Target, ureidoglycolate lyase: MNTLRIERLTRDAFAPFGDVIELDGARHYPINEGTTERYHDLAKVDVGTQGGRPLINVFRAQPRAWPIEIAMMERHPLGSQAFVPLSDAPYLIVVAPAGDLDPTGLRAFSTRGWQGVNYARGVWHHPLLALERVSDFLVVDRGGEGPNCDELALPQTWRLERESFETADV

Starting design, a 70-residue minibinder: MLIRIETEEDYQRARRERNEVMRERALVRQRLDEGDDAAEMLRELAALRALLKAYSRAMYEYRQREARRQ

The site centred on the target strand from D150 to A153, flanked by loops carrying P147 and C149 on one side and P155 and Q156 on the other. Below, residues numbered up to 70 are the binder's, and higher numbers are the target's. The binder initially presented R18, M22, R25, L27 and R29 from its first helix, and R49, K53, S56 and Y60 from its second. Every structure and binding outcome here was computed, not measured.

Round 1 swapped S to V at position 56, in the second helix, where serine hydrogen-bonded to the backbone of A153. Computed binding stayed about level, and the starting design remained the template, the running best on which swaps were made. Valine packed against L152 and P155, while Q30 gained a hydrogen bond to the G144 backbone, perhaps offsetting the lost bond.

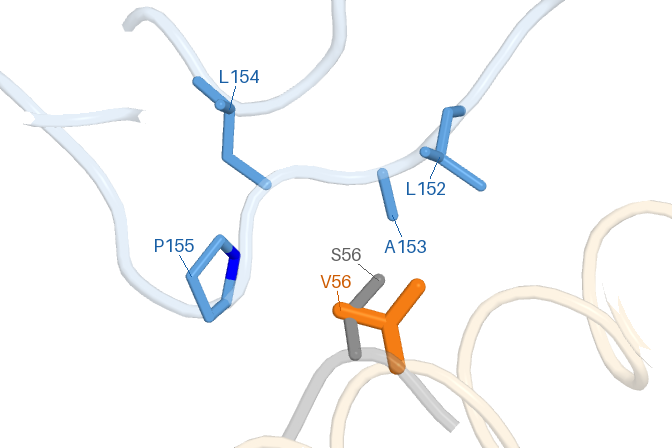
S to V at position 56 beside L152, A153, L154 and P155, with the old side chain gray, the new one orange and target residues blue. Only one of the repeated predictions is pictured each time, with dashes for its possible hydrogen bonds; the text goes by what most predictions agree on, which may be fewer bonds.

Round 2 changed Q to Y at position 30, in the first helix, where glutamine only grazed the loop from G144 to P147. The variant came out ahead in the prediction and became the template. Tyrosine lay against E145, G146 and P147, and S56 added packing with A153. A flat ring probably suited the exposed glycine backbone and neighbouring proline.

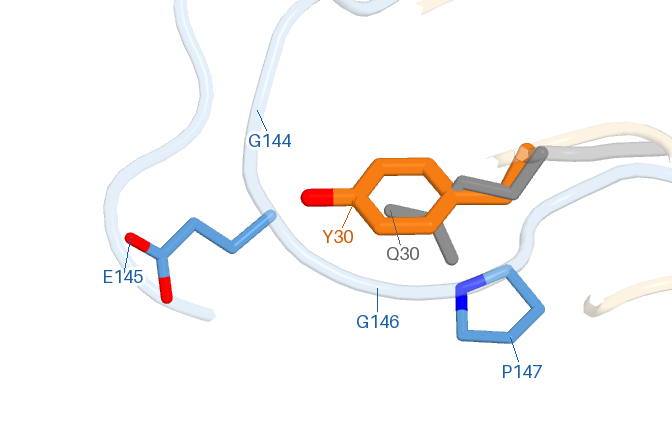
Q to Y at position 30, with target residues G144 to P147.

Round 3 tried L to V at position 52, a second-helix residue lightly brushing E151, L152 and A153. Computed binding went down sharply, and leucine stayed. No reliable bound arrangement emerged. Valine is shorter and less favorable in helices, and either property might have mattered.

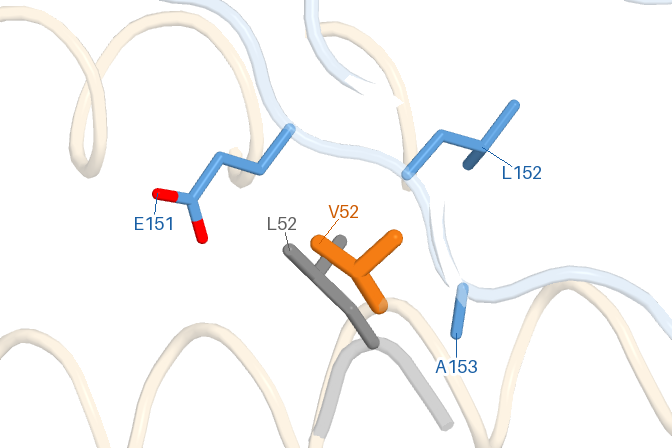
L to V at position 52, near E151, L152 and A153.

Round 4 swapped Y to S at position 60, where the second-helix tyrosine rested against P155 and Q156 and hydrogen-bonded to the latter. The variant was far inferior by the score and was dropped. It could not be placed confidently on the target, suggesting that the ring had been an anchor.

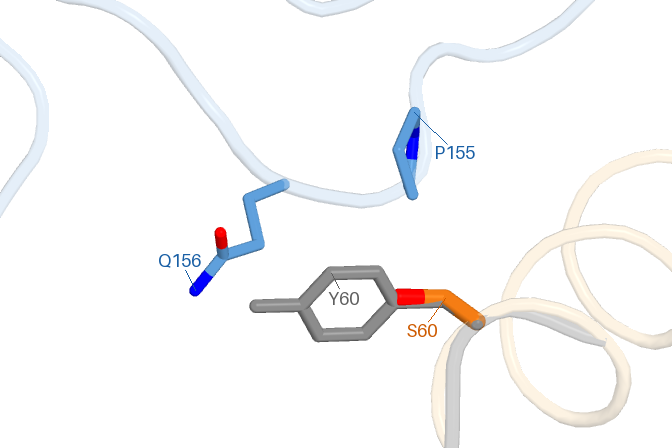
Y to S at position 60, overlaid on the earlier design's pose beside P155 and Q156.

Round 5 replaced the same tyrosine, with its P155 and Q156 contacts, by swapping Y to W at position 60. This design was predicted to bind more tightly and became the template. Tryptophan gave up Q156, kept P155 and reached P103, T104 and W158, its larger ring system apparently bridging separate loops. Elsewhere, Y30 gained a hydrogen bond to the G146 backbone, S56 shifted its packing from A153 to P155, and R29 left C149.

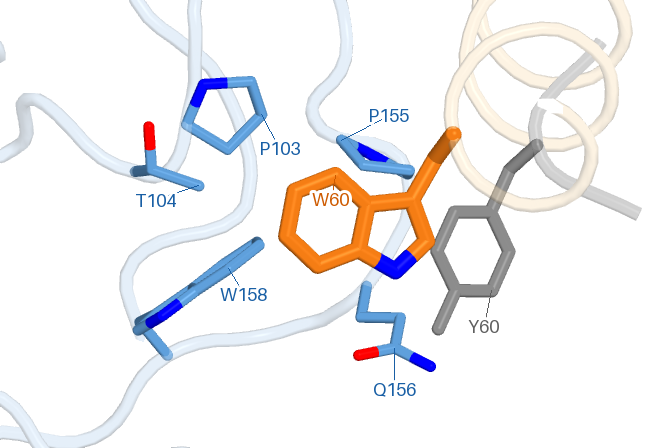
Y to W at position 60, among P103, T104, P155, Q156 and W158.

Round 6 changed R to Q at position 18, where the first-helix arginine leaned on L152. The swap was expected to hurt and was not kept. Glutamine still touched L152, so that contact did not explain the drop, though positive charge may have mattered near this acidic site.

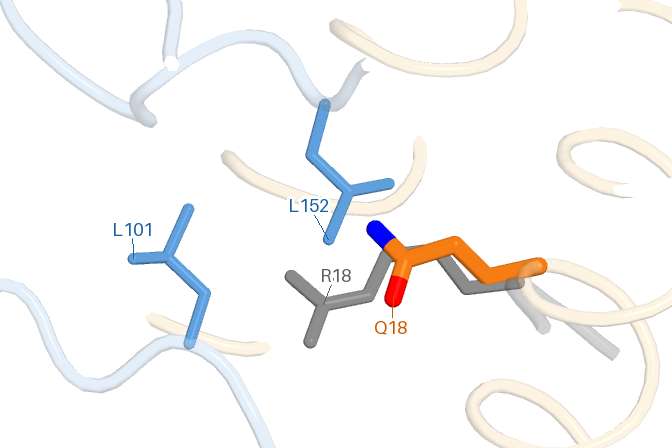
R to Q at position 18, with L101 and L152.

Round 7 tried L to M at position 45, a second-helix residue without lasting target contact. Computed binding went down, and the template stood. Methionine made no stable contact either, leaving no explanation at the interface.

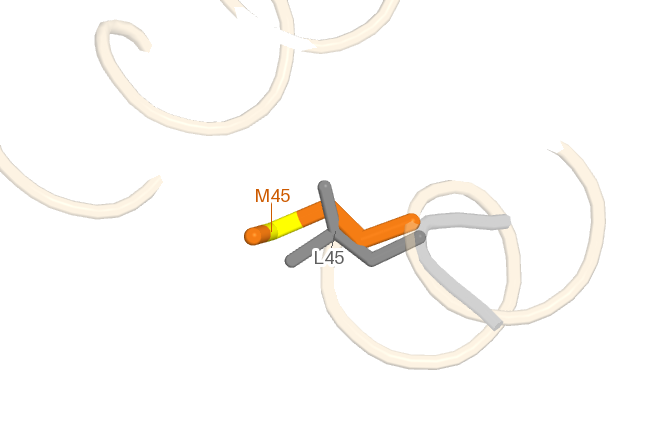
L to M at position 45, with no target residue close enough to draw.

Round 8 combined R to N at position 25, L to Q at position 27 and A to P at position 38. In the first helix, R25 had formed a salt bridge with E151 and L27 had touched P147; A38, in the second, had no regular partner. Computed binding went up, and all three swaps entered the template. N25 packed against and hydrogen-bonded to E151, Q27 retained P147, and P38 stayed out of the interface. R29 regained C149 and formed salt bridges with E74 and E151. Possibly the smaller, neutral asparagine made room for it, but this round could not separate the swaps.

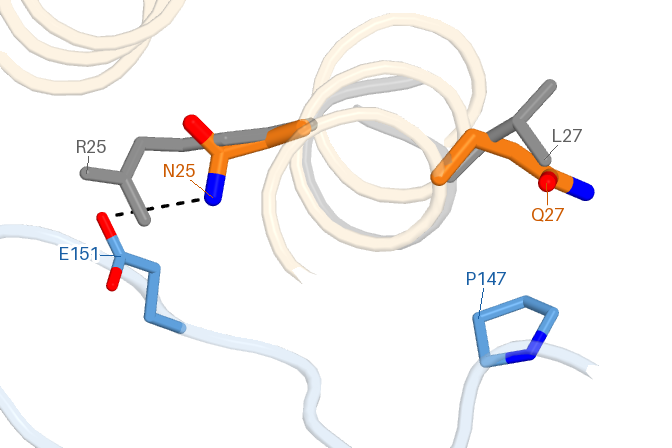
R to N at position 25 and L to Q at position 27, with P147 and E151.

Round 9 swapped W to N at position 60, where tryptophan now covered P103, T104 and P155. The variant was predicted to bind more weakly and was set aside. Asparagine reached only P155, while L52 lost its packing with L152 and R57 lost its contact with P155. As with serine, a small polar group seemed a poor substitute for a broad ring.

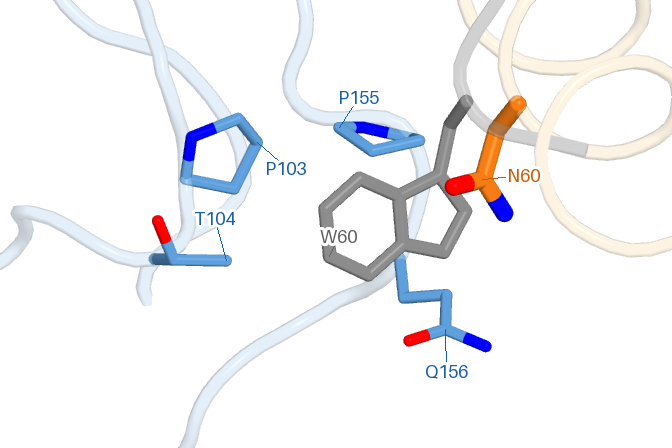
W to N at position 60, beside P103, T104, P155 and Q156.

Round 10 made the swaps A to V at position 26, Y to R at position 30 and W to K at position 60. A26, in the first helix, had skimmed P147, C149 and D150. Y30 had hydrogen-bonded to E145 and the G146 backbone while covering G146 and P147, and W60 had spanned P103, T104 and P155. The design fell far behind in the prediction and was discarded. It had no dependable pose. Losing both aromatic rings was a plausible cause, although no swap was isolated.

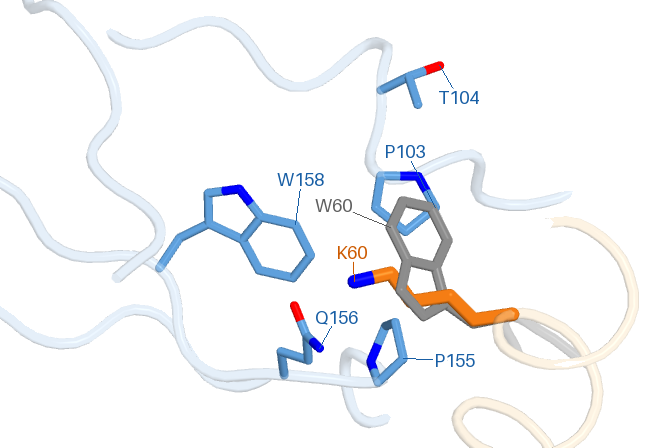
W to K at position 60, superimposed on the earlier design's pose with P103, T104, P155, Q156 and W158.

Round 11 joined N to S at position 25, R to F at position 29 and L to F at position 52. N25 had hydrogen-bonded to E151, R29 had paired with E74 and E151 and touched C149, and L52 had met L152. Computed binding dropped steeply, leaving the template unchanged. The modelled complex was too uncertain to read. Phenylalanine could not replace arginine's salt bridges, but crowding at 52 or the shorter serine might also have contributed.

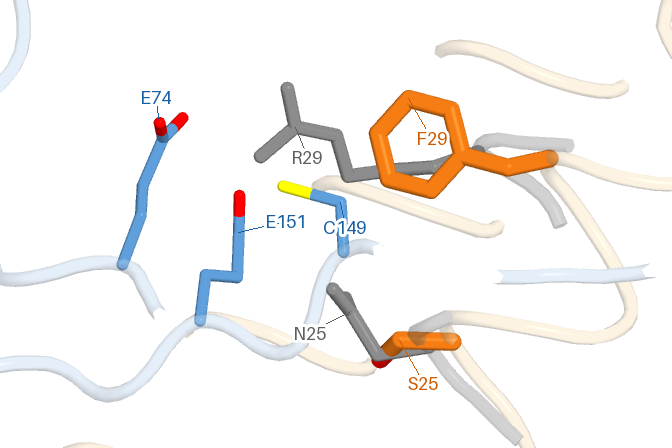
R to F at position 29 and N to S at position 25, laid over the earlier design's pose with E74, C149 and E151.

Round 12 introduced A to K at position 26, L to K at position 52 and R to K at position 57. A26 had sat at the edge of P147, C149 and D150, while second-helix L52 and R57 had touched L152 and P155 respectively. Predicted to bind far more weakly, this variant was dropped. No convincing placement was found. Charged lysines may have fitted badly where nonpolar residues had been, though their separate effects were unknown.

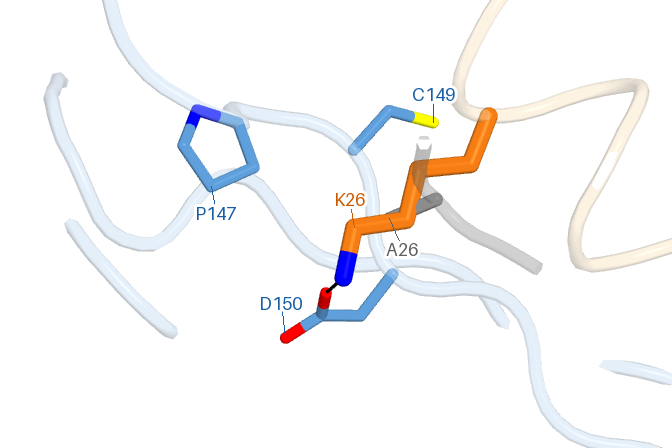
A to K at position 26, near P147, C149 and D150.

Round 13 changed M to F at position 22, where the first-helix methionine lay along D150 and E151. The swap was expected to hurt greatly, so methionine stayed. Phenylalanine kept D150 but traded E151 for R75 and W124. R49 also lost its packing with E151, while W60 picked up Q156. The rigid ring perhaps disturbed a fit around E151 that flexible methionine allowed.

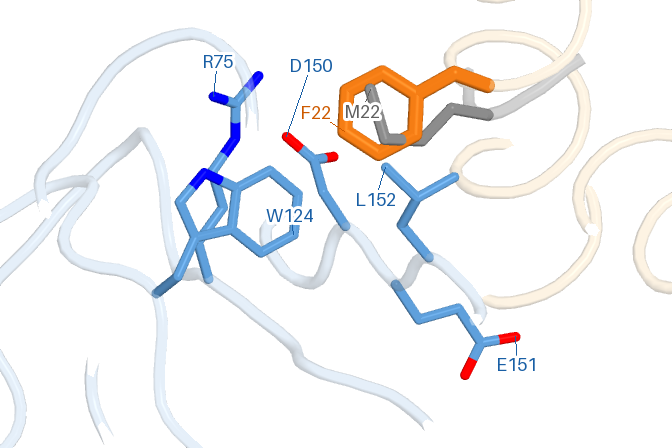
M to F at position 22, among R75, W124, D150, E151 and L152.

Round 14 combined Q to F at position 27, R to Y at position 29 and Y to L at position 30. Q27 had touched P147, R29 had engaged E74, C149 and E151, and Y30 had held the loop from E145 to P147. The combination came out behind in the prediction and was not adopted. F27 still met P147, Y29 touched C149 and hydrogen-bonded to E151, and L30 covered G146 and P147, while N25 lost its packing with E151. Since most packing survived, the missing salt bridges and loop hydrogen bonds were the likelier cost.

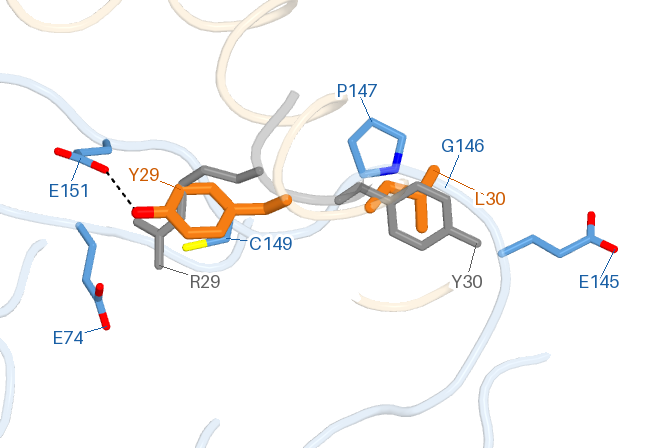
Y to L at position 30 and R to Y at position 29, with E74, E145, G146, P147, C149 and E151.

Round 15 tried N to G at position 25, S to T at position 56 and R to F at position 57. N25 had hydrogen-bonded to E151 and S56 to the A153 backbone, and both S56 and R57 had touched P155. The result was inferior by the score, and the template held. T56 kept the hydrogen bond and packed along A153 to P155, but G25 lost E151 and F57 scarcely reached P155. L52 left L152, and W60 exchanged T104 for Q156. The lost contacts, perhaps with glycine loosening the helix, may have outweighed the gains.

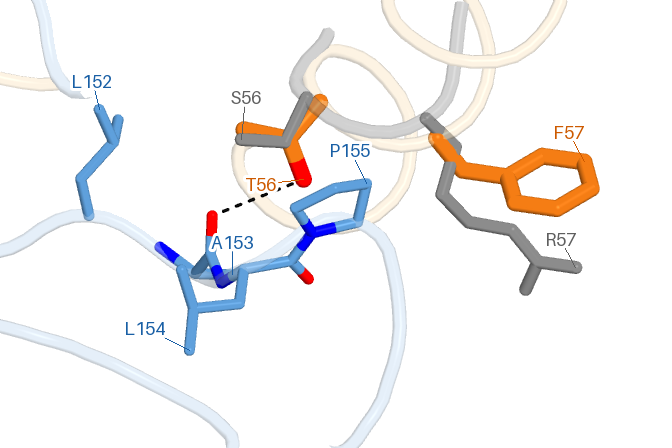
S to T at position 56 and R to F at position 57, alongside L152 to P155.

Round 16 swapped N to R at position 25, restoring the original residue where asparagine packed against and hydrogen-bonded to E151. Computed binding went down, and asparagine was retained. R25 recovered its salt bridge with E151, but R29 lost its bridges to E74 and E151, and R49 lost its packing with E151. The arginines apparently competed for one glutamate, supporting a role for N25 in the gain of round 8.

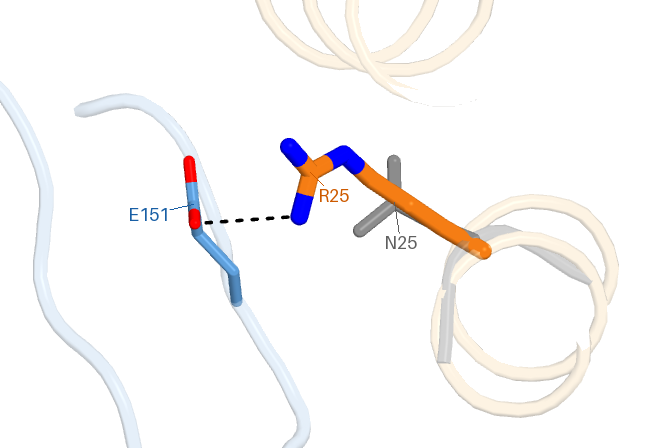
N to R at position 25, beside E151.

Round 17 changed R to N at position 57, where arginine rested on P155. Predicted binding was essentially unchanged, and the template stayed. N57 hydrogen-bonded to the Q156 backbone and K53 to the L154 backbone, while L52 lost contact with L152. The gains and losses seemingly cancelled.

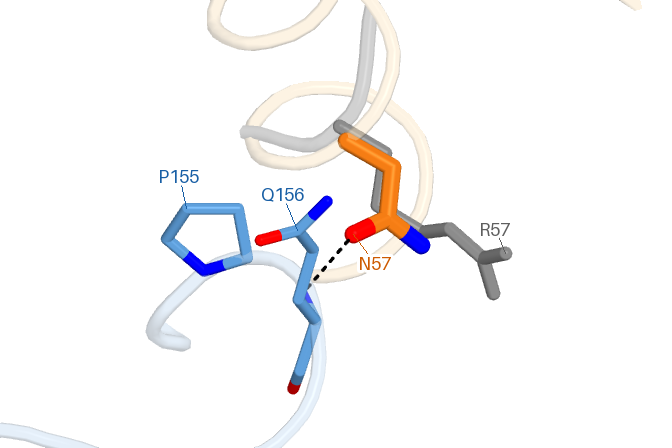
R to N at position 57, with P155 and Q156.

The best design overall was the template from round 8: MLIRIETEEDYQRARRERNEVMRENAQVRYRLDEGDDPAEMLRELAALRALLKAYSRAMWEYRQREARRQ

It differed from the start at N25, Q27, Y30, P38 and W60, and was predicted to bind far more tightly, with a confidently modelled interface. That interface also included salt bridges from R15 and R18 to D100, a possible reason why glutamine at 18 had fared worse.

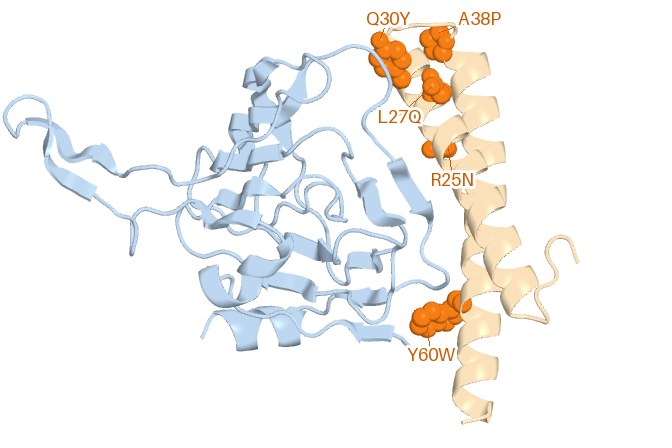
The whole final complex, with the target pale blue, the binder pale orange and side chains that differ from the start as orange spheres.

The predictions favored aromatic rings on the loops at either end of the target strand: tyrosine at binder position 30 over E145 to P147, and tryptophan at 60 across P103, T104 and P155. Between them, they favored flexible methionine at 22, leucine at 52, and neutral asparagine at 25, which appeared to leave R29 free to pair with E74 and E151 while R49 also engaged E151. Arginine was preferred to glutamine at 18, whereas 56 tolerated valine and 57 tolerated asparagine. They argued against small polar residues at 60, phenylalanine at 22, valine at 52, methionine at 45 and an extra arginine at 25, and, less certainly because the swaps came in groups, against giving up R29.